Scientist: The target is a DUF86 domain-containing protein from a Chloroflexota bacterium.

Target sequence: MTRKRVYTDYLQDIAHYAEKAEQFVAGLDFEHFAANEEKTLAVTHALQIIGEAASHLPASLKQRYPDVSWVDIVGMRNLIVHGYYLVDLEVVWKTVQIDLPPLREVVAKMQRDLEQSDTDA

Starting binder: SRERERFRRRFLAAIEQFRRDLAAVVAANGPASAPSPFKLLAFLNFLHEIYANGVENGDDPDEVLEKIRRKIREFLALFQ

Predicted complex (target, then binder):
């Protein structure tokens, strides 16, 4: 497996789970989101997957897209979602509403850039 | 244990104080001064990791909480 194929899989995970997180909150206000444990667990799990996938991207690739706060995204890979509720659900909600849409746009560009590089080679 | 429960309560109190202090900084400087949600979420998780590691390693709660409070002060300074 080439390094480009590995990066493609991680970018697909980021894109997929960012879209899923947005779908999980679609049509809800914060009160209804926070009251639905299935939804809150699914969203925080999606954010963990996004953080884990981002941790596998090389620094050189991340440096080409400096508008994304990669350090902060990678920090989500170990979100505590069990038993103690130490994660602020309002911050989780705002992350999905405010930060995931721009991230999806950049990831889509990253995917196109990698496809263009493969086509040119 | 009673010591672990006291440590947990002290950690949660530090997080609650952080939330109040951040709200005050944002109120004083306007909503555009607030950290992005990604940044705030990552920072809260970082603090929880410091606490969880301290519990697992049996570290001195006073030293762990001082580190947490120092990190909070450094973080808040970015938005003042």
């Amino acid at each position: 497996m080439t390094r480009k194929r590995v990066y493609t899989d991680y970018l697909q995970d980021i894109a997929h789970y960012a879209e899923k997180a947005e779908q999980f909150v679609a049509g809800l206000d914060f009160e209804h989101f926070a009251a639905n444990e299935e939804k809150t667990l699914a969203v925080t799990h999606a954010l963990q997957i996004i953080g884990e996938a981002a941790s596998h991207l090389p620094a050189s690739l991340k440096q080409r897209y400096p508008d994304v706060s990669w350090v902060d995204i990678v920090g989500m890979r170990n979100l505590i979602v069990h038993g103690y509720y130490l994660v602020d659900l309002e911050v989780v909600w705002k992350t999905v509403q405010i930060d995931l849409p721009p991230l999806r746009e950049v990831v889509a560009k990253m995917q196109r850039d990698l496809e263009q590089s493969d086509t040119d080679a | 244990s009673r010591e672990r429960e006291r440590f947990r309560r002290r950690f949660l109190a530090a997080i609650e104080q952080f939330r109040r202090d951040l709200a005050a900084v944002v109120a004083a400087n306007g909503p555009a001064s607030a950290p992005s949600p990604f940044k705030l979420l990552a920072f809260l998780n970082f603090l929880h990791e410091i606490y969880a590691n301290g519990v697992e390693n049996g570290d001195d709660p006073d030293e762990v909480l001082e580190k947490i409070r120092r990190k909070i002060r450094e973080f808040l300074a970015l938005f003042q």

Colleague: Every structure and binding outcome here is a computed prediction, not a measurement.

Scientist: Is binding lower or higher after N45A?

Colleague: Higher, by prediction. In the binder's second helix, N45 hydrogen-bonds to the backbone of target G75 and touches L79. Alanine gives up that bond but rests against N78 and L79, while binder A42 meets G75 and binder R8 reaches Y84. A small side chain may let the helix settle closer. We keep it.

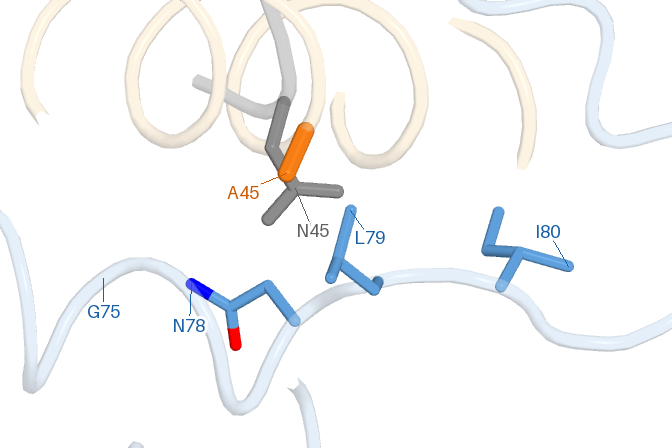
N45A beside target G75, N78 and L79, with the old side chain gray, the new one orange and target residues blue. Dashes in these pictures mark polar contacts in a single prediction; the description keeps to bonds found in a majority of the models.

Scientist: How does L44A compare with the best design so far?

Colleague: Predicted binding is about the same. Binder L44 only grazes target V91, and alanine only grazes L86, so little seems at stake. Binder F11, R19 and H48 pick up contacts with L86, to no net benefit. Leucine stays.

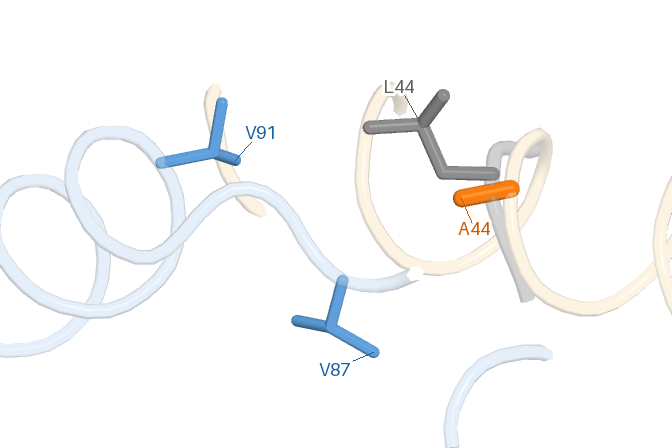
L44A near target V87 and V91.

Scientist: Is L41W good or bad news for binding?

Colleague: Very good news: predicted binding rises sharply. Binder L41 sits among target M76, L79, V87, V91 and T95. Tryptophan keeps the nonpolar neighbors, adds I80 and V92, and hydrogen-bonds to T95. Its large ring probably fills a hydrophobic pocket that leucine leaves partly empty. Some contacts elsewhere go, but F11 and I15 in the binder's first helix now lean on target L86. W41 is carried forward.

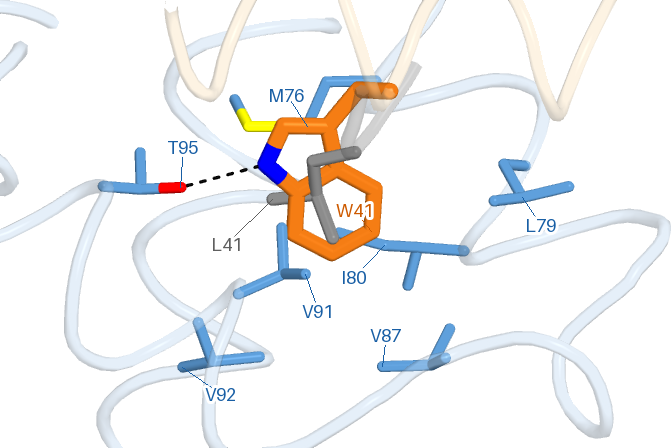
L41W among target M76, L79, I80, V87, V91, V92 and T95.

Scientist: Would F11Y+H48Y make binding worse or better?

Colleague: Much worse, the prediction says. Binder residue 11 still touches target L86. Binder H48, however, hydrogen-bonds to Y85 and the H82 backbone while nestling against H82, G83 and L86, and tyrosine retains only the packing with H82. That loss is a plausible cause, but this variant cannot separate the two edits.

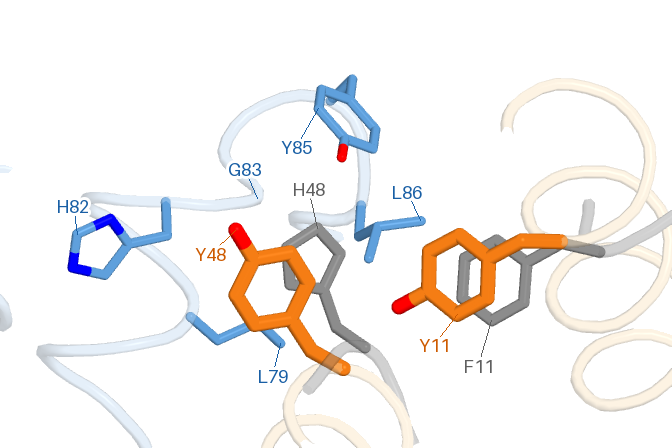
F11Y+H48Y near target H82, G83, Y85 and L86.

Scientist: Relative to the best design so far, is F38Y tighter or looser?

Colleague: Far looser, as modelled. Binder F38, early in the second helix, lies against target I73, M76, T95 and D99, with a backbone hydrogen bond to D99. Tyrosine keeps that bond but trades M76 and T95 for D72, and binder K39 loses its salt bridge to D72. The added hydroxyl may suit this snug, largely nonpolar site poorly.

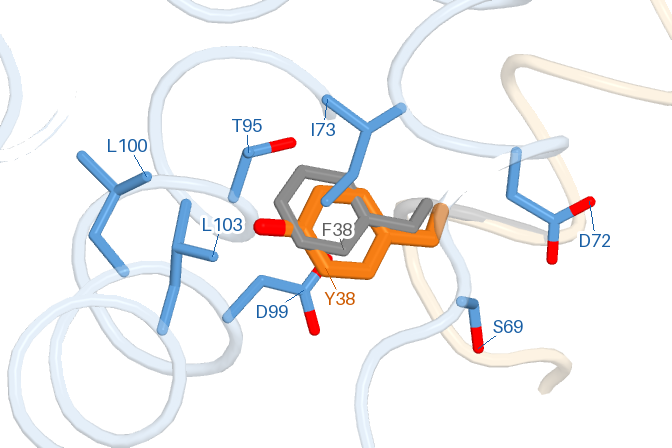
F38Y near target D72, I73, T95 and D99.

Scientist: Does F38I lower or raise binding?

Colleague: It lowers predicted binding greatly. Isoleucine also loses target M76 and T95 and picks up D72. Being hydrophobic is apparently not enough, since a shorter, branched side chain lacks the reach of the flat ring.

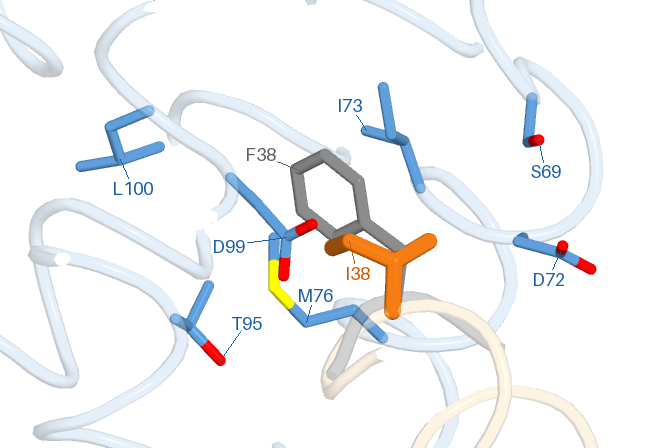
F38I near target D72, I73, M76, T95 and D99.

Scientist: And how does the F38W variant bind?

Colleague: Much more weakly, in the prediction. Tryptophan keeps phenylalanine's contacts and adds target D72, L100 and L103, though the salt bridge from binder K39 goes. The longer contact list doesn't explain the drop; perhaps the ring is too bulky to sit comfortably. F38 stays.

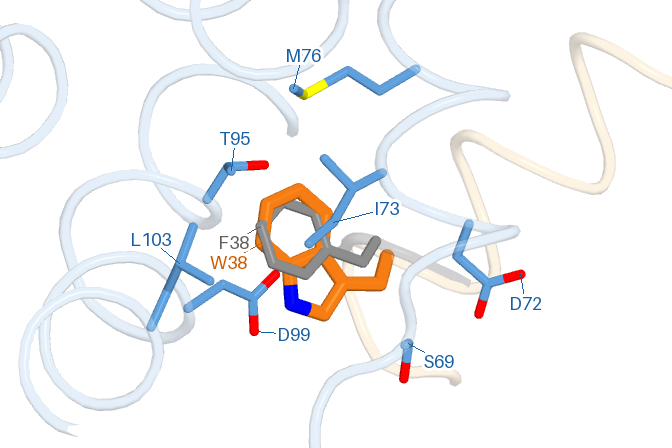
F38W among target D72, I73, M76, T95, D99 and L103.

Scientist: What kind of news is H48M?

Colleague: Bad news, with predicted binding down. Methionine touches target L79 and H82 but loses G83, L86 and histidine's hydrogen bonds. Like tyrosine, it fails to reproduce that network, which suggests the site prefers a compact polar ring.

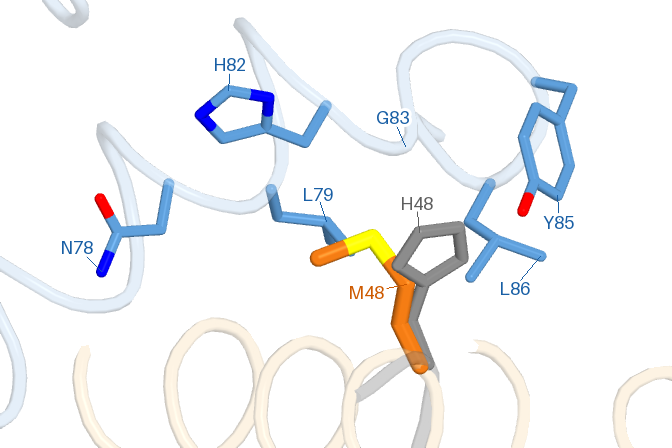
H48M near target L79, H82, G83, Y85 and L86.

Scientist: Would L44Y help or hurt?

Colleague: It is expected to hurt. Binder L44 now rests on target L79, and so does tyrosine, so the contacts offer no explanation. Given the earlier alanine result, this position may tolerate trimming better than added bulk.

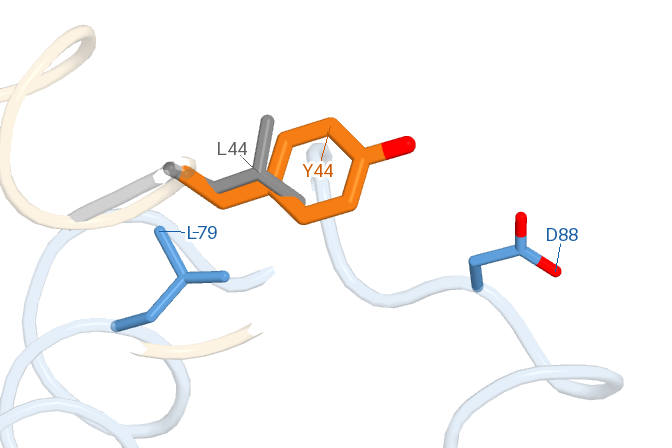
L44Y near target L79 and D88.

Scientist: Is F11Y alone tighter or looser?

Colleague: Looser, by prediction. Binder F11 packs against target L86, whereas tyrosine only brushes Y85 and L86. The more polar ring may sit less well on leucine. The drop is smaller than for F11Y+H48Y, suggesting both edits cost something there.

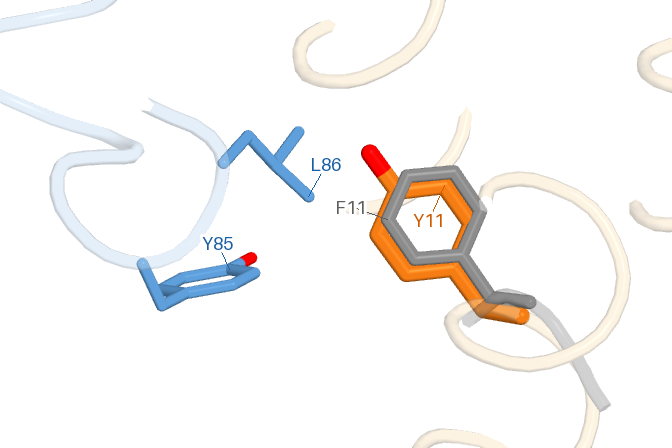
F11Y beside target Y85 and L86.

Scientist: Is binding lower or higher with I15K?

Colleague: Predicted binding is far lower. Binder I15 helps cover target L86, and with lysine there is no reliable placement of the binder to read contacts from. A charge may be unwelcome in that greasy patch, or may unsettle the binder's own fold.

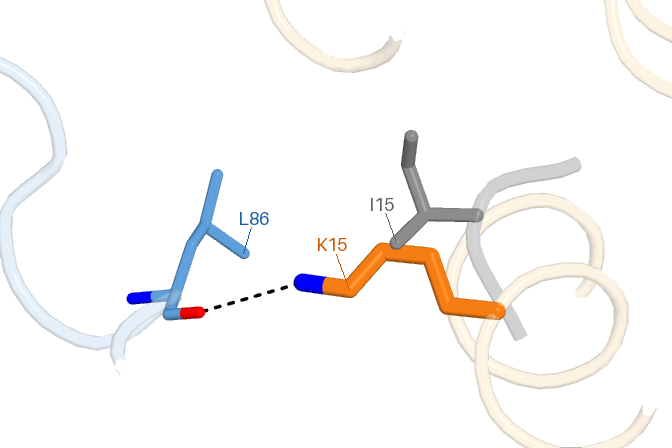
I15K near target L86.

Scientist: How does S36D compare with the best design so far?

Colleague: It is predicted to bind much more weakly. S36, in the loop before the binder's second helix, is only just in contact with target D99. The variant's binding mode is uncertain, so repulsion between the two aspartates is a reasonable guess and no more.

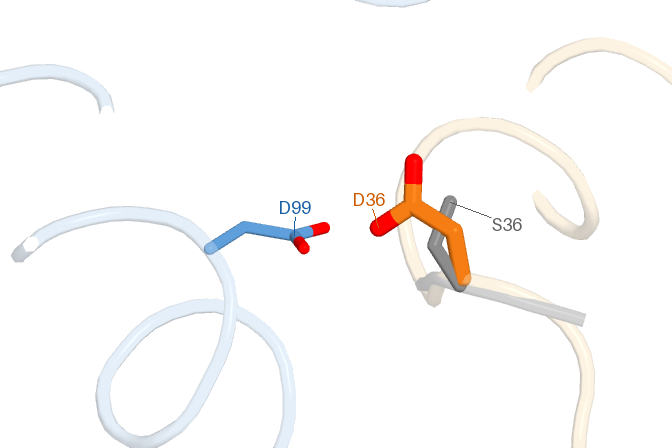
S36D, laid onto the earlier design's pose, near target D99.

Scientist: Is A42G+A45N good news or bad?

Colleague: Good news: modelled binding improves. Binder A42 presses on target D72, which glycine scarcely reaches. The restored N45 touches G75, without its original hydrogen bond or alanine's contact with L79, and binder H48 gains L79. Removing a methyl group might let the helix reseat, but the contacts don't clearly explain the gain, and neither edit can be credited alone. Both are carried forward.

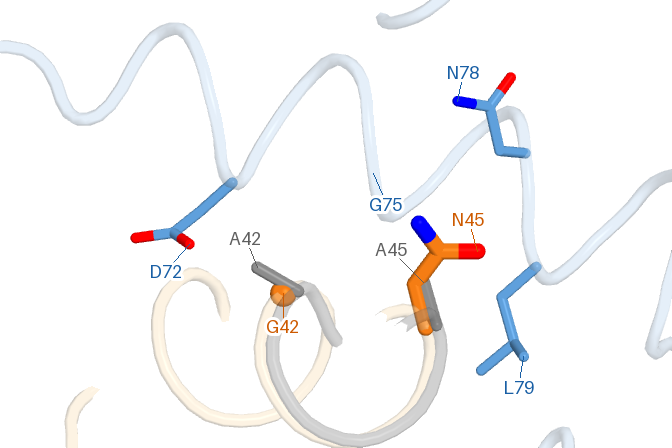
A42G+A45N near target D72, G75, N78 and L79.

Scientist: Would K39E make it worse or better?

Colleague: Neither, as far as the prediction shows. Binder K39 forms a salt bridge with target D72, while glutamate hardly touches it. Salt bridges exposed to water often contribute little, which may apply here. Losing this one is therefore unlikely to explain the F38 results. We retain lysine.

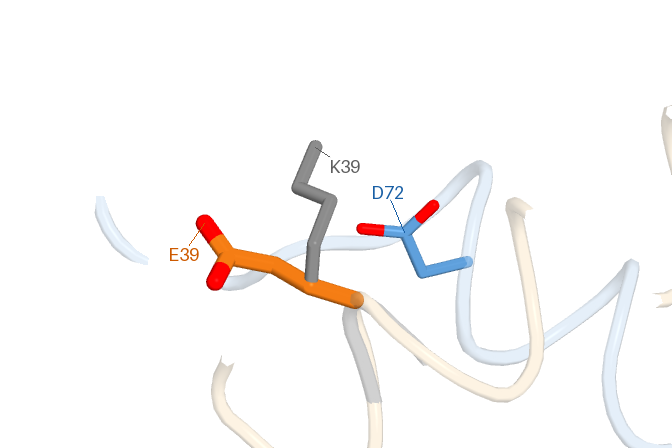
K39E near target D72.

Scientist: On this newer background, is F38Y tighter or looser?

Colleague: Looser again in the prediction, though less drastically. Tyrosine keeps target I73 and D99 and reaches S69, but gives up M76, T95 and L103. The preference for phenylalanine holds on both backgrounds.

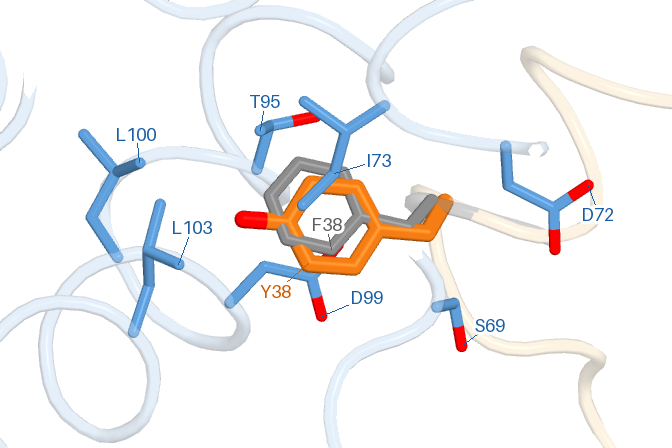
F38Y near target S69, I73, T95, D99 and L103.

Scientist: Does binding fall or rise with P37T?

Colleague: It is computed to fall. Binder P37, at the start of the second helix, lies against target K94, T95, I98 and D99. Threonine gains V91 and a hydrogen bond to D99 but loses I98. Proline's nonpolar ring and rigid backbone may be worth more than that bond.

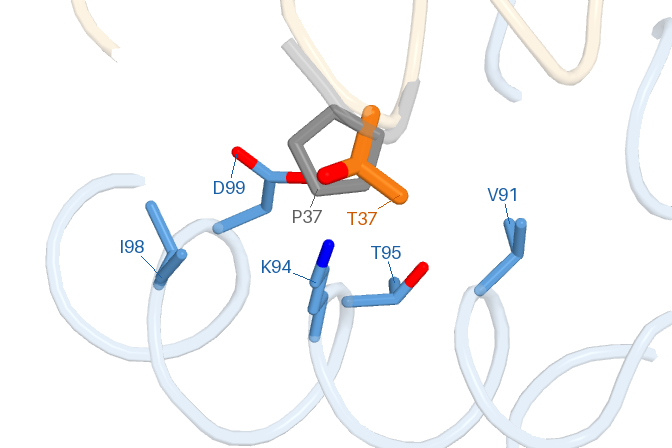
P37T near target V91, K94, T95, I98 and D99.

Scientist: How does the P37E variant bind?

Colleague: Far more weakly, by prediction, and without a trustworthy pose. Glutamate removes the same ring and would put a negative charge near target D99, either of which could be responsible. Proline stays.

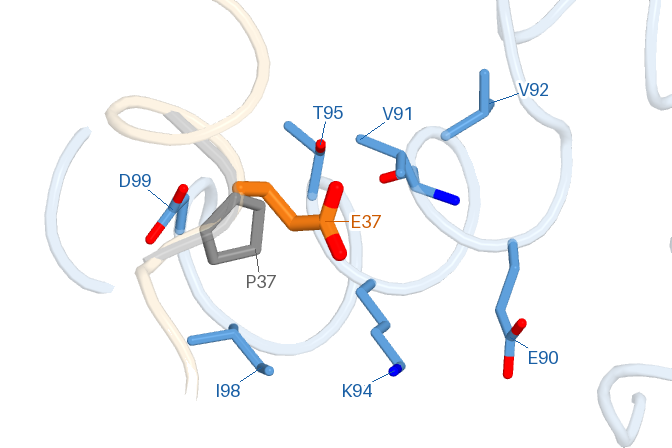
P37E, laid onto the earlier design's pose, near target K94, T95, I98 and D99.

Scientist: Which design is best overall?

Colleague: The one from A42G+A45N. With N45 restored, it differs from the start only by L41W+A42G. It is predicted to bind far better than the starting binder, with a confidently modelled interface.

Final sequence: SRERERFRRRFLAAIEQFRRDLAAVVAANGPASAPSPFKLWGFLNFLHEIYANGVENGDDPDEVLEKIRRKIREFLALFQ

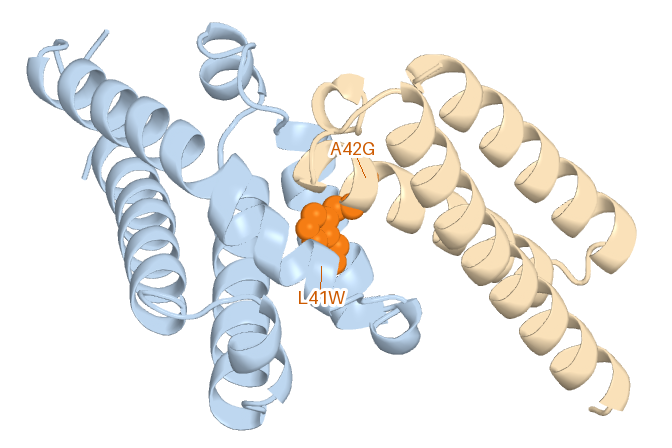
The final complex, with the target pale blue, the binder pale orange and side chains that differ from the start as orange spheres.

Scientist: So what does this target want from a binder?

Colleague: The predictions favor a helix whose side chains match each site in shape. Binder W41 fills the hydrophobic pocket around target M76, L79, I80 and V92 and hydrogen-bonds to T95. Binder F38 suits the site by I73 and M76 better than tyrosine, isoleucine or tryptophan, and P37 supplies a rigid, nonpolar ring against I98. Binder H48 provides hydrogen bonds to H82 and Y85, while nonpolar F11 and I15 cover L86. Glycine at binder position 42 is favored together with N45, and positions 39 and 44 tolerate glutamate and alanine, respectively.

The predictions argue against acidic residues at binder positions 36 and 37 near target D99, lysine at 15, tyrosine at 11 or 44, and replacing H48 with methionine or, probably, tyrosine.